The target is a GAF domain-containing protein from Actinomycetota, possibly a single domain of it.

Target sequence: MSTHALDALERIVDEDGGADDVLRSVVQRLVEEPEIAWAGIAFLEQGALALGPRAGTADKSRRLRTPVDFQGRSVGELWVDGRADGAFLEHVALLISAHVLIGWDTRGEYWDAS

Starting minibinder sequence: SNGLRKNPLKIKDPKERRKGLKKFYDALIKELTEHFERLMKENAGASEEILDYFRAKYKERMDIILEFRKKNLS

Backbone model:
Amino acid sequence: MSTHALDALERIVDEDGGADDVLRSVVQRLVEEPEIAWAGIAFLEQGALALGPRAGTADKSRRLRTPVDFQGRSVGELWVDGRADGAFLEHVALLISAHVLIGWDTRGEYWDAS
Amino acid sequence: SNGLRKNPLKIKDPKERRKGLKKFYDALIKELTEHFERLMKENAGASEEILDYFRAKYKERMDIILEFRKKNLS
Repeated sequence: MSTHALDALERIVDEDGGADDVLRSVVQRLVEEPEIAWAGIAFLEQGALALGPRAGTADKSRRLRTPVDFQGRSVGELWVDGRADGAFLEHVALLISAHVLIGWDTRGEYWDAS
Repeated sequence: SNGLRKNPLKIKDPKERRKGLKKFYDALIKELTEHFERLMKENAGASEEILDYFRAKYKERMDIILEFRKKNLS
């Protein structure tokens, strides 16, 4: 992973806008990396993960899952399909932790009440 | 939301750390509440099951914020 990717992600999380817009931009930026085919953010809701913002072409066989912890409390997961350095993914998860806590965009999956 | 990135727990001066934490948690409460209010308004015609899901998520996330606010400002 390049320092350019981290710098870009830091700028995204500093931008004005709602938490859901920031999270959408984060996953979109992640899939610009050549070894990342897909990225998604799952919110922890009532003990289950609900996939929200996502970008790219999924390949679940290559899925890397990184916990997103808000001050030590699990609030979600960062999912990446492809290859990425673990320290990089941990840094991204830390950057987005407050946004994941207050974010809501599951693109209708949890609207399916059954 | 720009203020949501900072980590006030790393501030070493106790007075500045407390002031930063107050601002940080107040911003989280405000933004979560405004988001919840928008969702409830936008979905006012939805079933009670859907509205109760929103209320449960709001309560769950607010409880987390208030727990850490109390812990770090006590």

Every structure and binding effect described here is computed rather than measured.

The first step makes the substitution L28I in the binder's first helix, where the leucine rests against the target's F70. The variant is predicted to bind worse and is set aside. Isoleucine still reaches F70, so the contacts do not explain the loss, although a side chain branched so near the backbone may sit less comfortably in a helix.

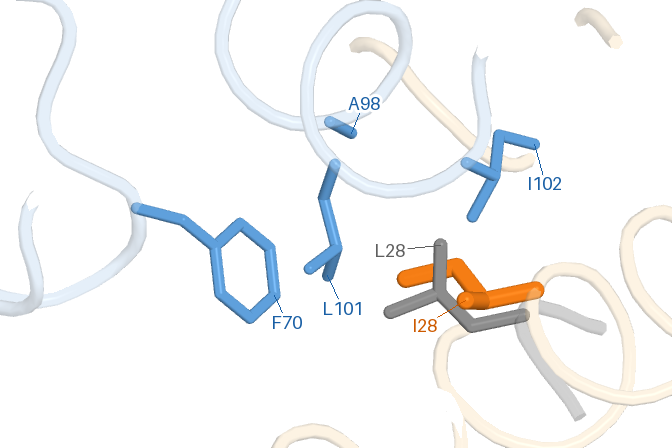
L28I near target F70, A98, L101 and I102, with the old side chain in gray, the new one in orange and the target's residues in blue. Throughout, dashed lines are the polar contacts of just the one model drawn; the text follows the consensus of the predictions, so the two can differ.

H35K, in the same helix, replaces a histidine that hydrogen-bonds to target D20 and the backbone of I102 while lying against W104. Computed binding goes up, and this variant becomes the parent sequence. Lysine gives up the backbone bond but forms a salt bridge with D20 and stays against W104. It probably suits the site because its charged tip complements the aspartate while its hydrocarbon stem can cover the tryptophan ring.

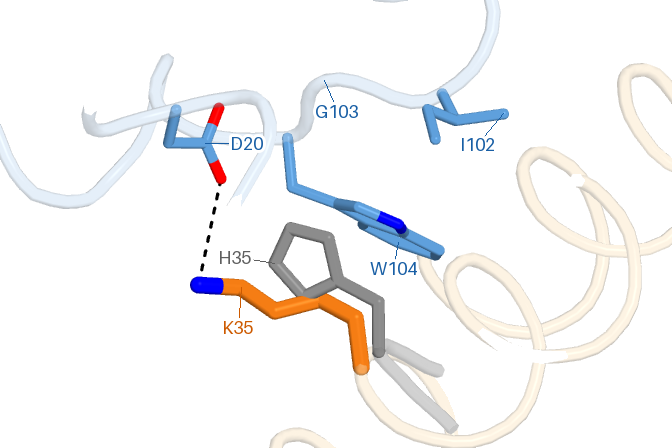
H35K with target D20, I102, G103 and W104.

The next step is L32R+F36W+K57F. In the parent sequence, all three binder residues touch target W104. L32 also meets I102, and K57, on the second helix, forms a salt bridge with E45 and a hydrogen bond to the G103 backbone. The combination is strongly disfavored by the calculation and is dropped. R32 only grazes I102, W36 has no stable partner, and F57 retains just a contact with E45. Binder K35 and L39 also leave W104. Uncovering this tryptophan is a plausible cause, but no single substitution can be blamed.

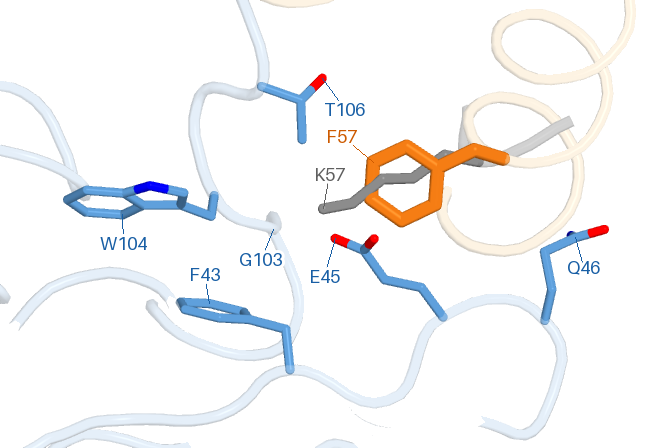
K57F with target F43, E45, Q46, G103, W104 and T106.

F24M exchanges a first-helix phenylalanine that touches target F70 and A98. Predicted binding is essentially unchanged, so the parent sequence stays. Methionine keeps F70 and loses A98, suggesting that a nonpolar chain can stand in for the aromatic ring.

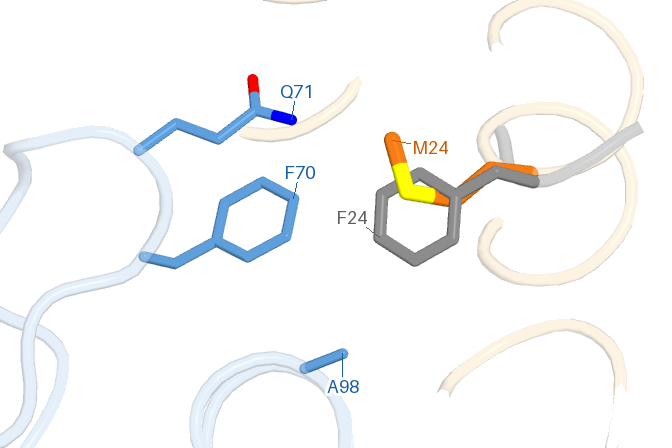
F24M with target F70, Q71 and A98.

K35L replaces the binder lysine that pairs with target D20 and lies on W104. This is expected to hurt, and the lysine is retained. Leucine still covers W104 but offers nothing to the aspartate. Since both histidine and lysine engage D20, the position appears to need a polar partner for that acid as well as nonpolar surface.

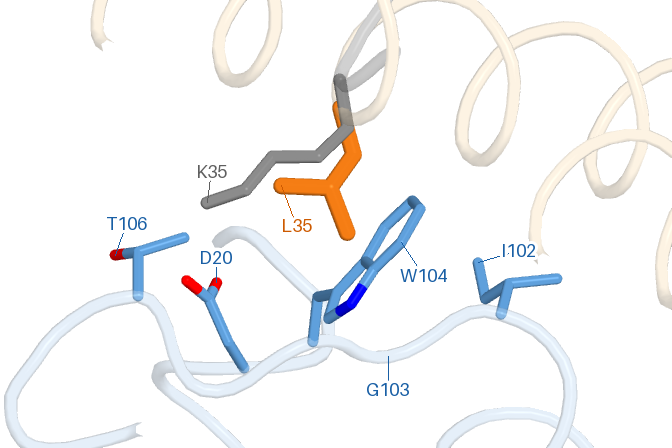
K35L with target D20, I102, G103, W104 and T106.

On the second helix, Y53L removes a tyrosine that hydrogen-bonds to target E45 and also touches R107. The calculation is indifferent, and the substitution is not kept. Leucine makes no lasting contact with the target, so the tyrosine's interactions seem to contribute little, although a new contact between binder F54 and target Y110 could offset their loss.

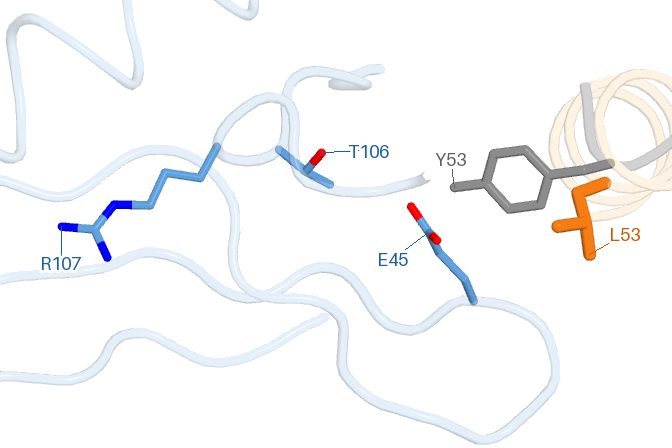
Y53L with target E45, T106 and R107.

E31W alters a first-helix glutamate that touches target G18 and I102 and hydrogen-bonds to the backbone of A19. The result is a large predicted loss, and the parent sequence stands. Tryptophan spreads across target D16, G17, G18 and I102, while binder F36 loses W104 and binder Y53 loses E45. The bulky ring may disturb how both helices sit on the target, despite its own broad contact.

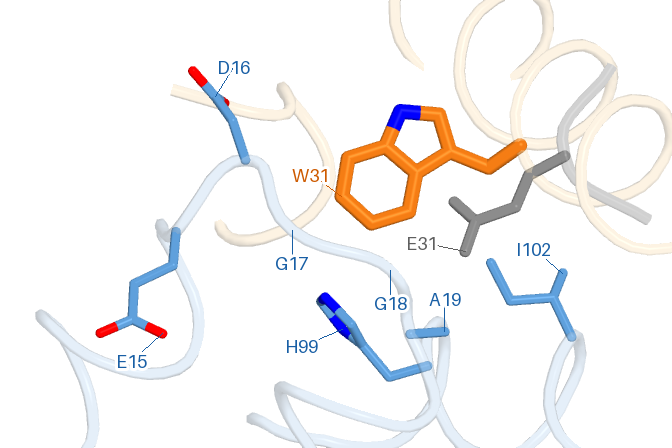
E31W with target residues E15 through A19, H99 and I102.

In the binder's N-terminal loop, R5H replaces an arginine that now only brushes target D14. Computed binding holds about level, and the histidine is not adopted. It lies against V13 and D14 and hydrogen-bonds to the latter, but such contacts may be worth little when made from a loop that is probably flexible.

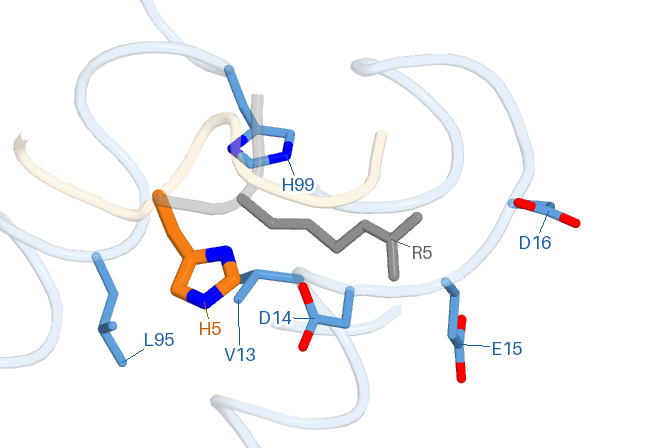
R5H with target V13, D14, E15, D16, L95 and H99.

N2Q+F24W+L32Y alters the binder's N-terminal loop and first helix together. N2 lightly touches target D14, E15 and D16, F24 meets F70 and A98, and L32 meets I102 and W104. The set is disfavored by the calculation and discarded. Q2 skims D16, and both new aromatic residues keep their predecessors' partners. However, binder L28 loses F70, and binder K71 comes close to the like-charged target R73. Crowding by the larger rings is possible, though the substitutions' effects cannot be separated.

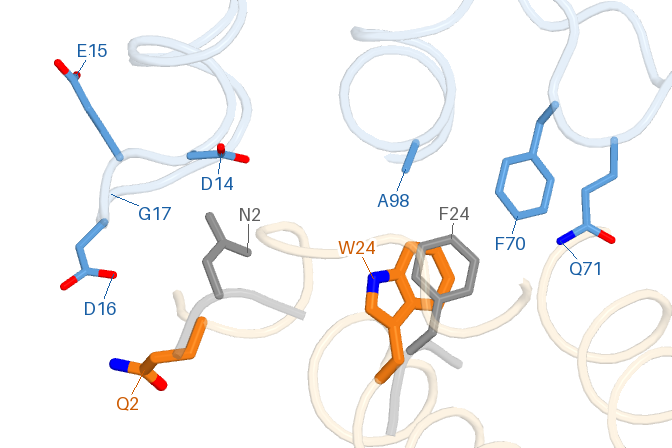
F24W and N2Q with target residues D14 through G17, F70, Q71 and A98.

The following step is R5G+E31L+F68V. Binder R5 has only its marginal contact with target D14, E31 touches G18, A19 and I102, and F68, on the second helix, lies against F70, Q71 and R73. Together the substitutions give a predicted gain, and all three enter the parent sequence. G5 sits at the fringe of V13 and H99, L31 rests on I102, and V68 keeps F70 and Q71 while releasing R73. Binder S1 gains hydrogen bonds to D14 and D16. Leucine may suit the nonpolar I102 without tryptophan's bulk, and glycine may let the loop settle differently, but the credit belongs to the set.

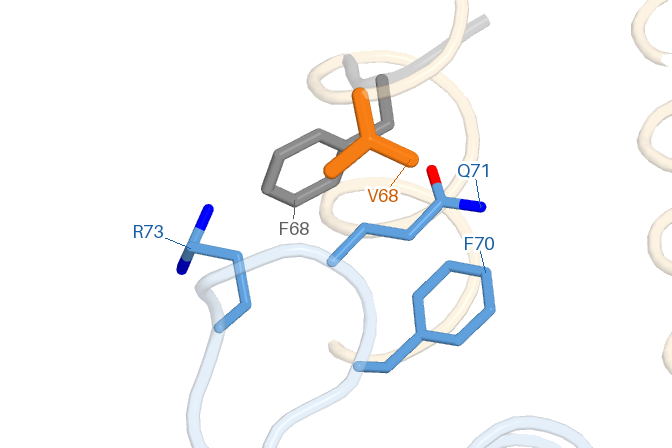
F68V with target F70, Q71 and R73.

K57M tests the binder lysine that lies on target W104, forms a salt bridge with E45 and hydrogen-bonds to the G103 backbone. There is no appreciable predicted change, and lysine stays. Methionine loses the polar interactions but touches E45, Q46 and W104. Covering W104, which phenylalanine did not do in the earlier combination, may matter more here than charge.

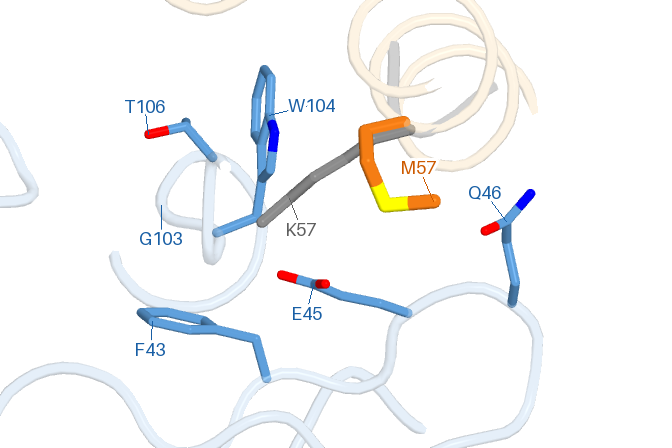
K57M with target F43, E45, Q46, G103, W104 and T106.

Y53I returns to the binder tyrosine, still hydrogen-bonded to target E45. The variant is predicted to bind about as well as the parent sequence, which is kept. Like leucine, isoleucine finds no steady partner, and binder R61 takes up a salt bridge with E45. The tyrosine again looks dispensable, perhaps because its neighbors can engage the same glutamate.

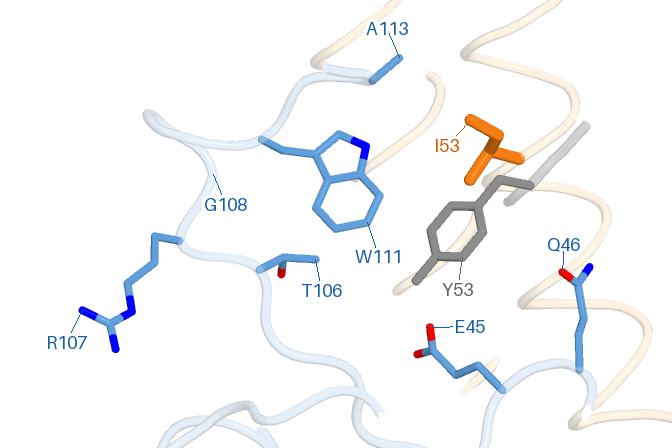
Y53I with target E45, Q46, T106, R107, G108, W111 and A113.

L28P replaces a binder leucine that by now contacts target F70, L101 and I102. Computed binding goes down sharply, and the substitution is rejected. Proline loses F70 and makes only glancing contact with the other two. It also lacks the backbone NH needed for helical hydrogen bonding. Together with the isoleucine result, this suggests that the site needs both leucine's shape and a regular helix.

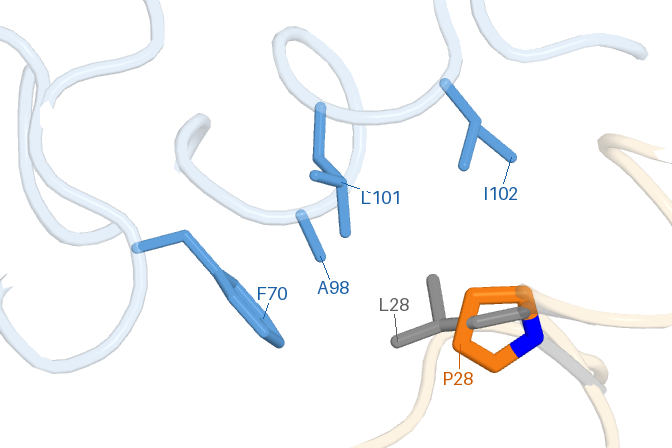
L28P with target F70, A98, L101 and I102.

A44P falls in the loop between the binder's helices, where the alanine has no persistent target contact. The effect on predicted binding is neutral, and alanine is retained. Proline makes no contact either, and is presumably tolerated because it lies outside both the helices and the interface.

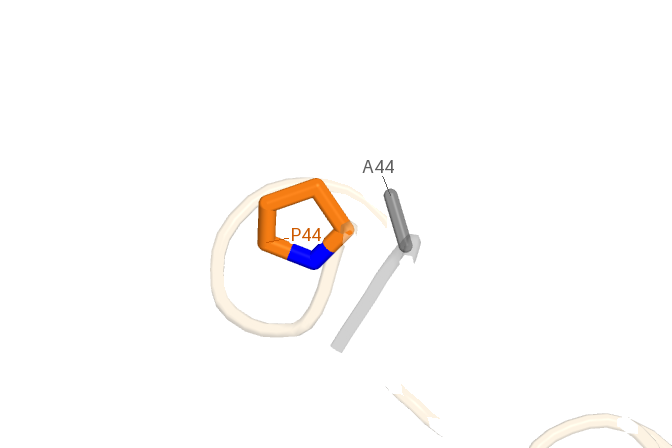
A44P, with no target residue near enough to be drawn.

E60K reverses the charge of a second-helix glutamate that hydrogen-bonds to the side chain and backbone of target Q46. It is predicted to bind worse and is not carried forward. Lysine forms a salt bridge with E45 and bonds to the L44 backbone, but the Q46 bonds disappear, and binder Y53 and K57 lose contacts with E45. The new charge probably competes for a glutamate that already has partners.

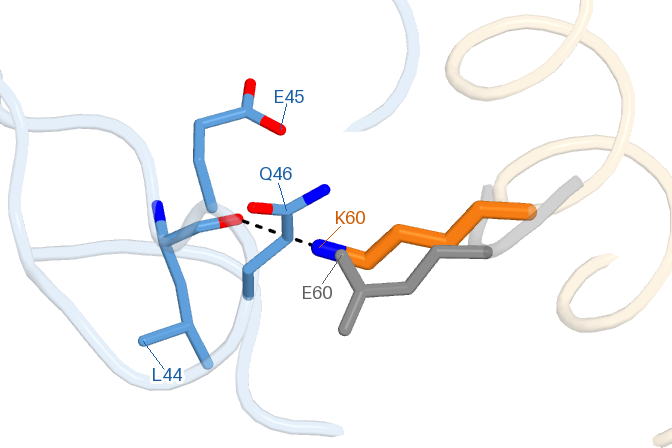
E60K with target L44, E45 and Q46.

F24L revisits the binder phenylalanine lying against target F70 and A98. This substitution is favored by the calculation and joins the parent sequence. Leucine keeps only F70, and the neighboring binder Y25 now meets F70 too. Methionine also lost A98, but without that extra contact or a predicted gain, so leucine's compact shape may be what lets both residues settle around the target's ring.

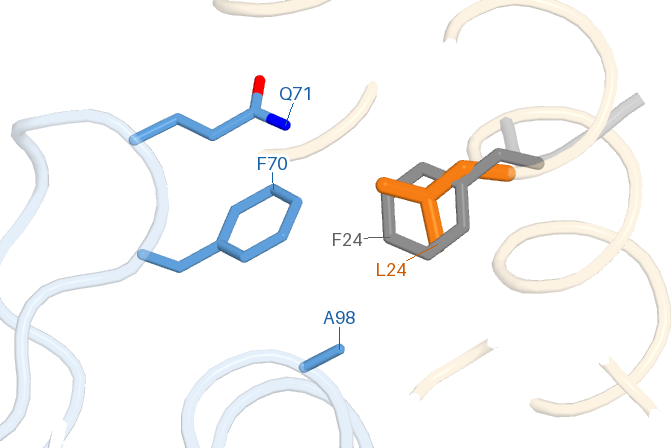
F24L with target F70, Q71 and A98.

R61K shortens a second-helix arginine that rests on target L101 and hydrogen-bonds to its backbone. Computed binding hardly moves, and arginine remains. Lysine preserves that bond and adds one to the G103 backbone and a salt bridge with E45, while binder Y53 loses its bond to E45. Either basic residue seems able to serve the backbone carbonyls here.

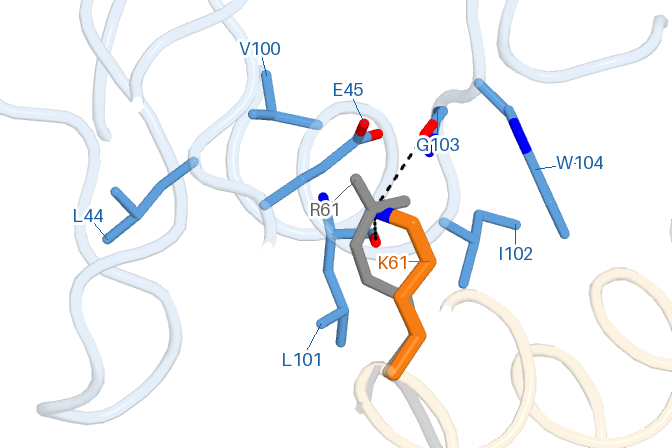
R61K with target L44, E45 and residues V100 through W104.

The best design overall carries R5G+F24L+E31L+H35K+F68V. It is predicted to bind far better than the starting design, with a confidently modelled interface.

Final sequence: SNGLGKNPLKIKDPKERRKGLKKLYDALIKLLTEKFERLMKENAGASEEILDYFRAKYKERMDIILEVRKKNLS

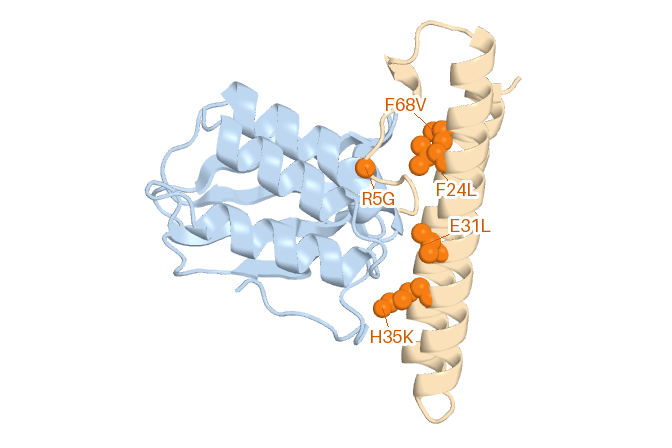
The final complex, with the target in pale blue, the binder in pale orange and the side chains that differ from the start as orange spheres.

For this target, the predictions favor moderately sized nonpolar side chains over the surface formed by F70, A98, L101 and I102. Leucine is preferred at binder positions 24 and 28. Binder L31, L32, I64, I65 and V68 complete the patch with Y25, although L31 and V68 are supported only as part of a combination. Target W104 is covered by binder K35, F36, L39 and K57, and losing that cover accompanies a large predicted loss.

Among polar contacts, the predictions most clearly favor lysine at binder position 35, paired with target D20. They also favor glutamate over lysine at 60, facing target Q46, and accept either basic residue at 61, by the target's L101 backbone. Binder positions 5, 44 and 53 tolerate the single substitutions tried, and 57 accepts methionine. The changes to avoid, by these calculations, are isoleucine or proline at binder position 28, tryptophan at 31, a purely nonpolar residue at 35, and a positive charge at 60, where target E45 already has partners.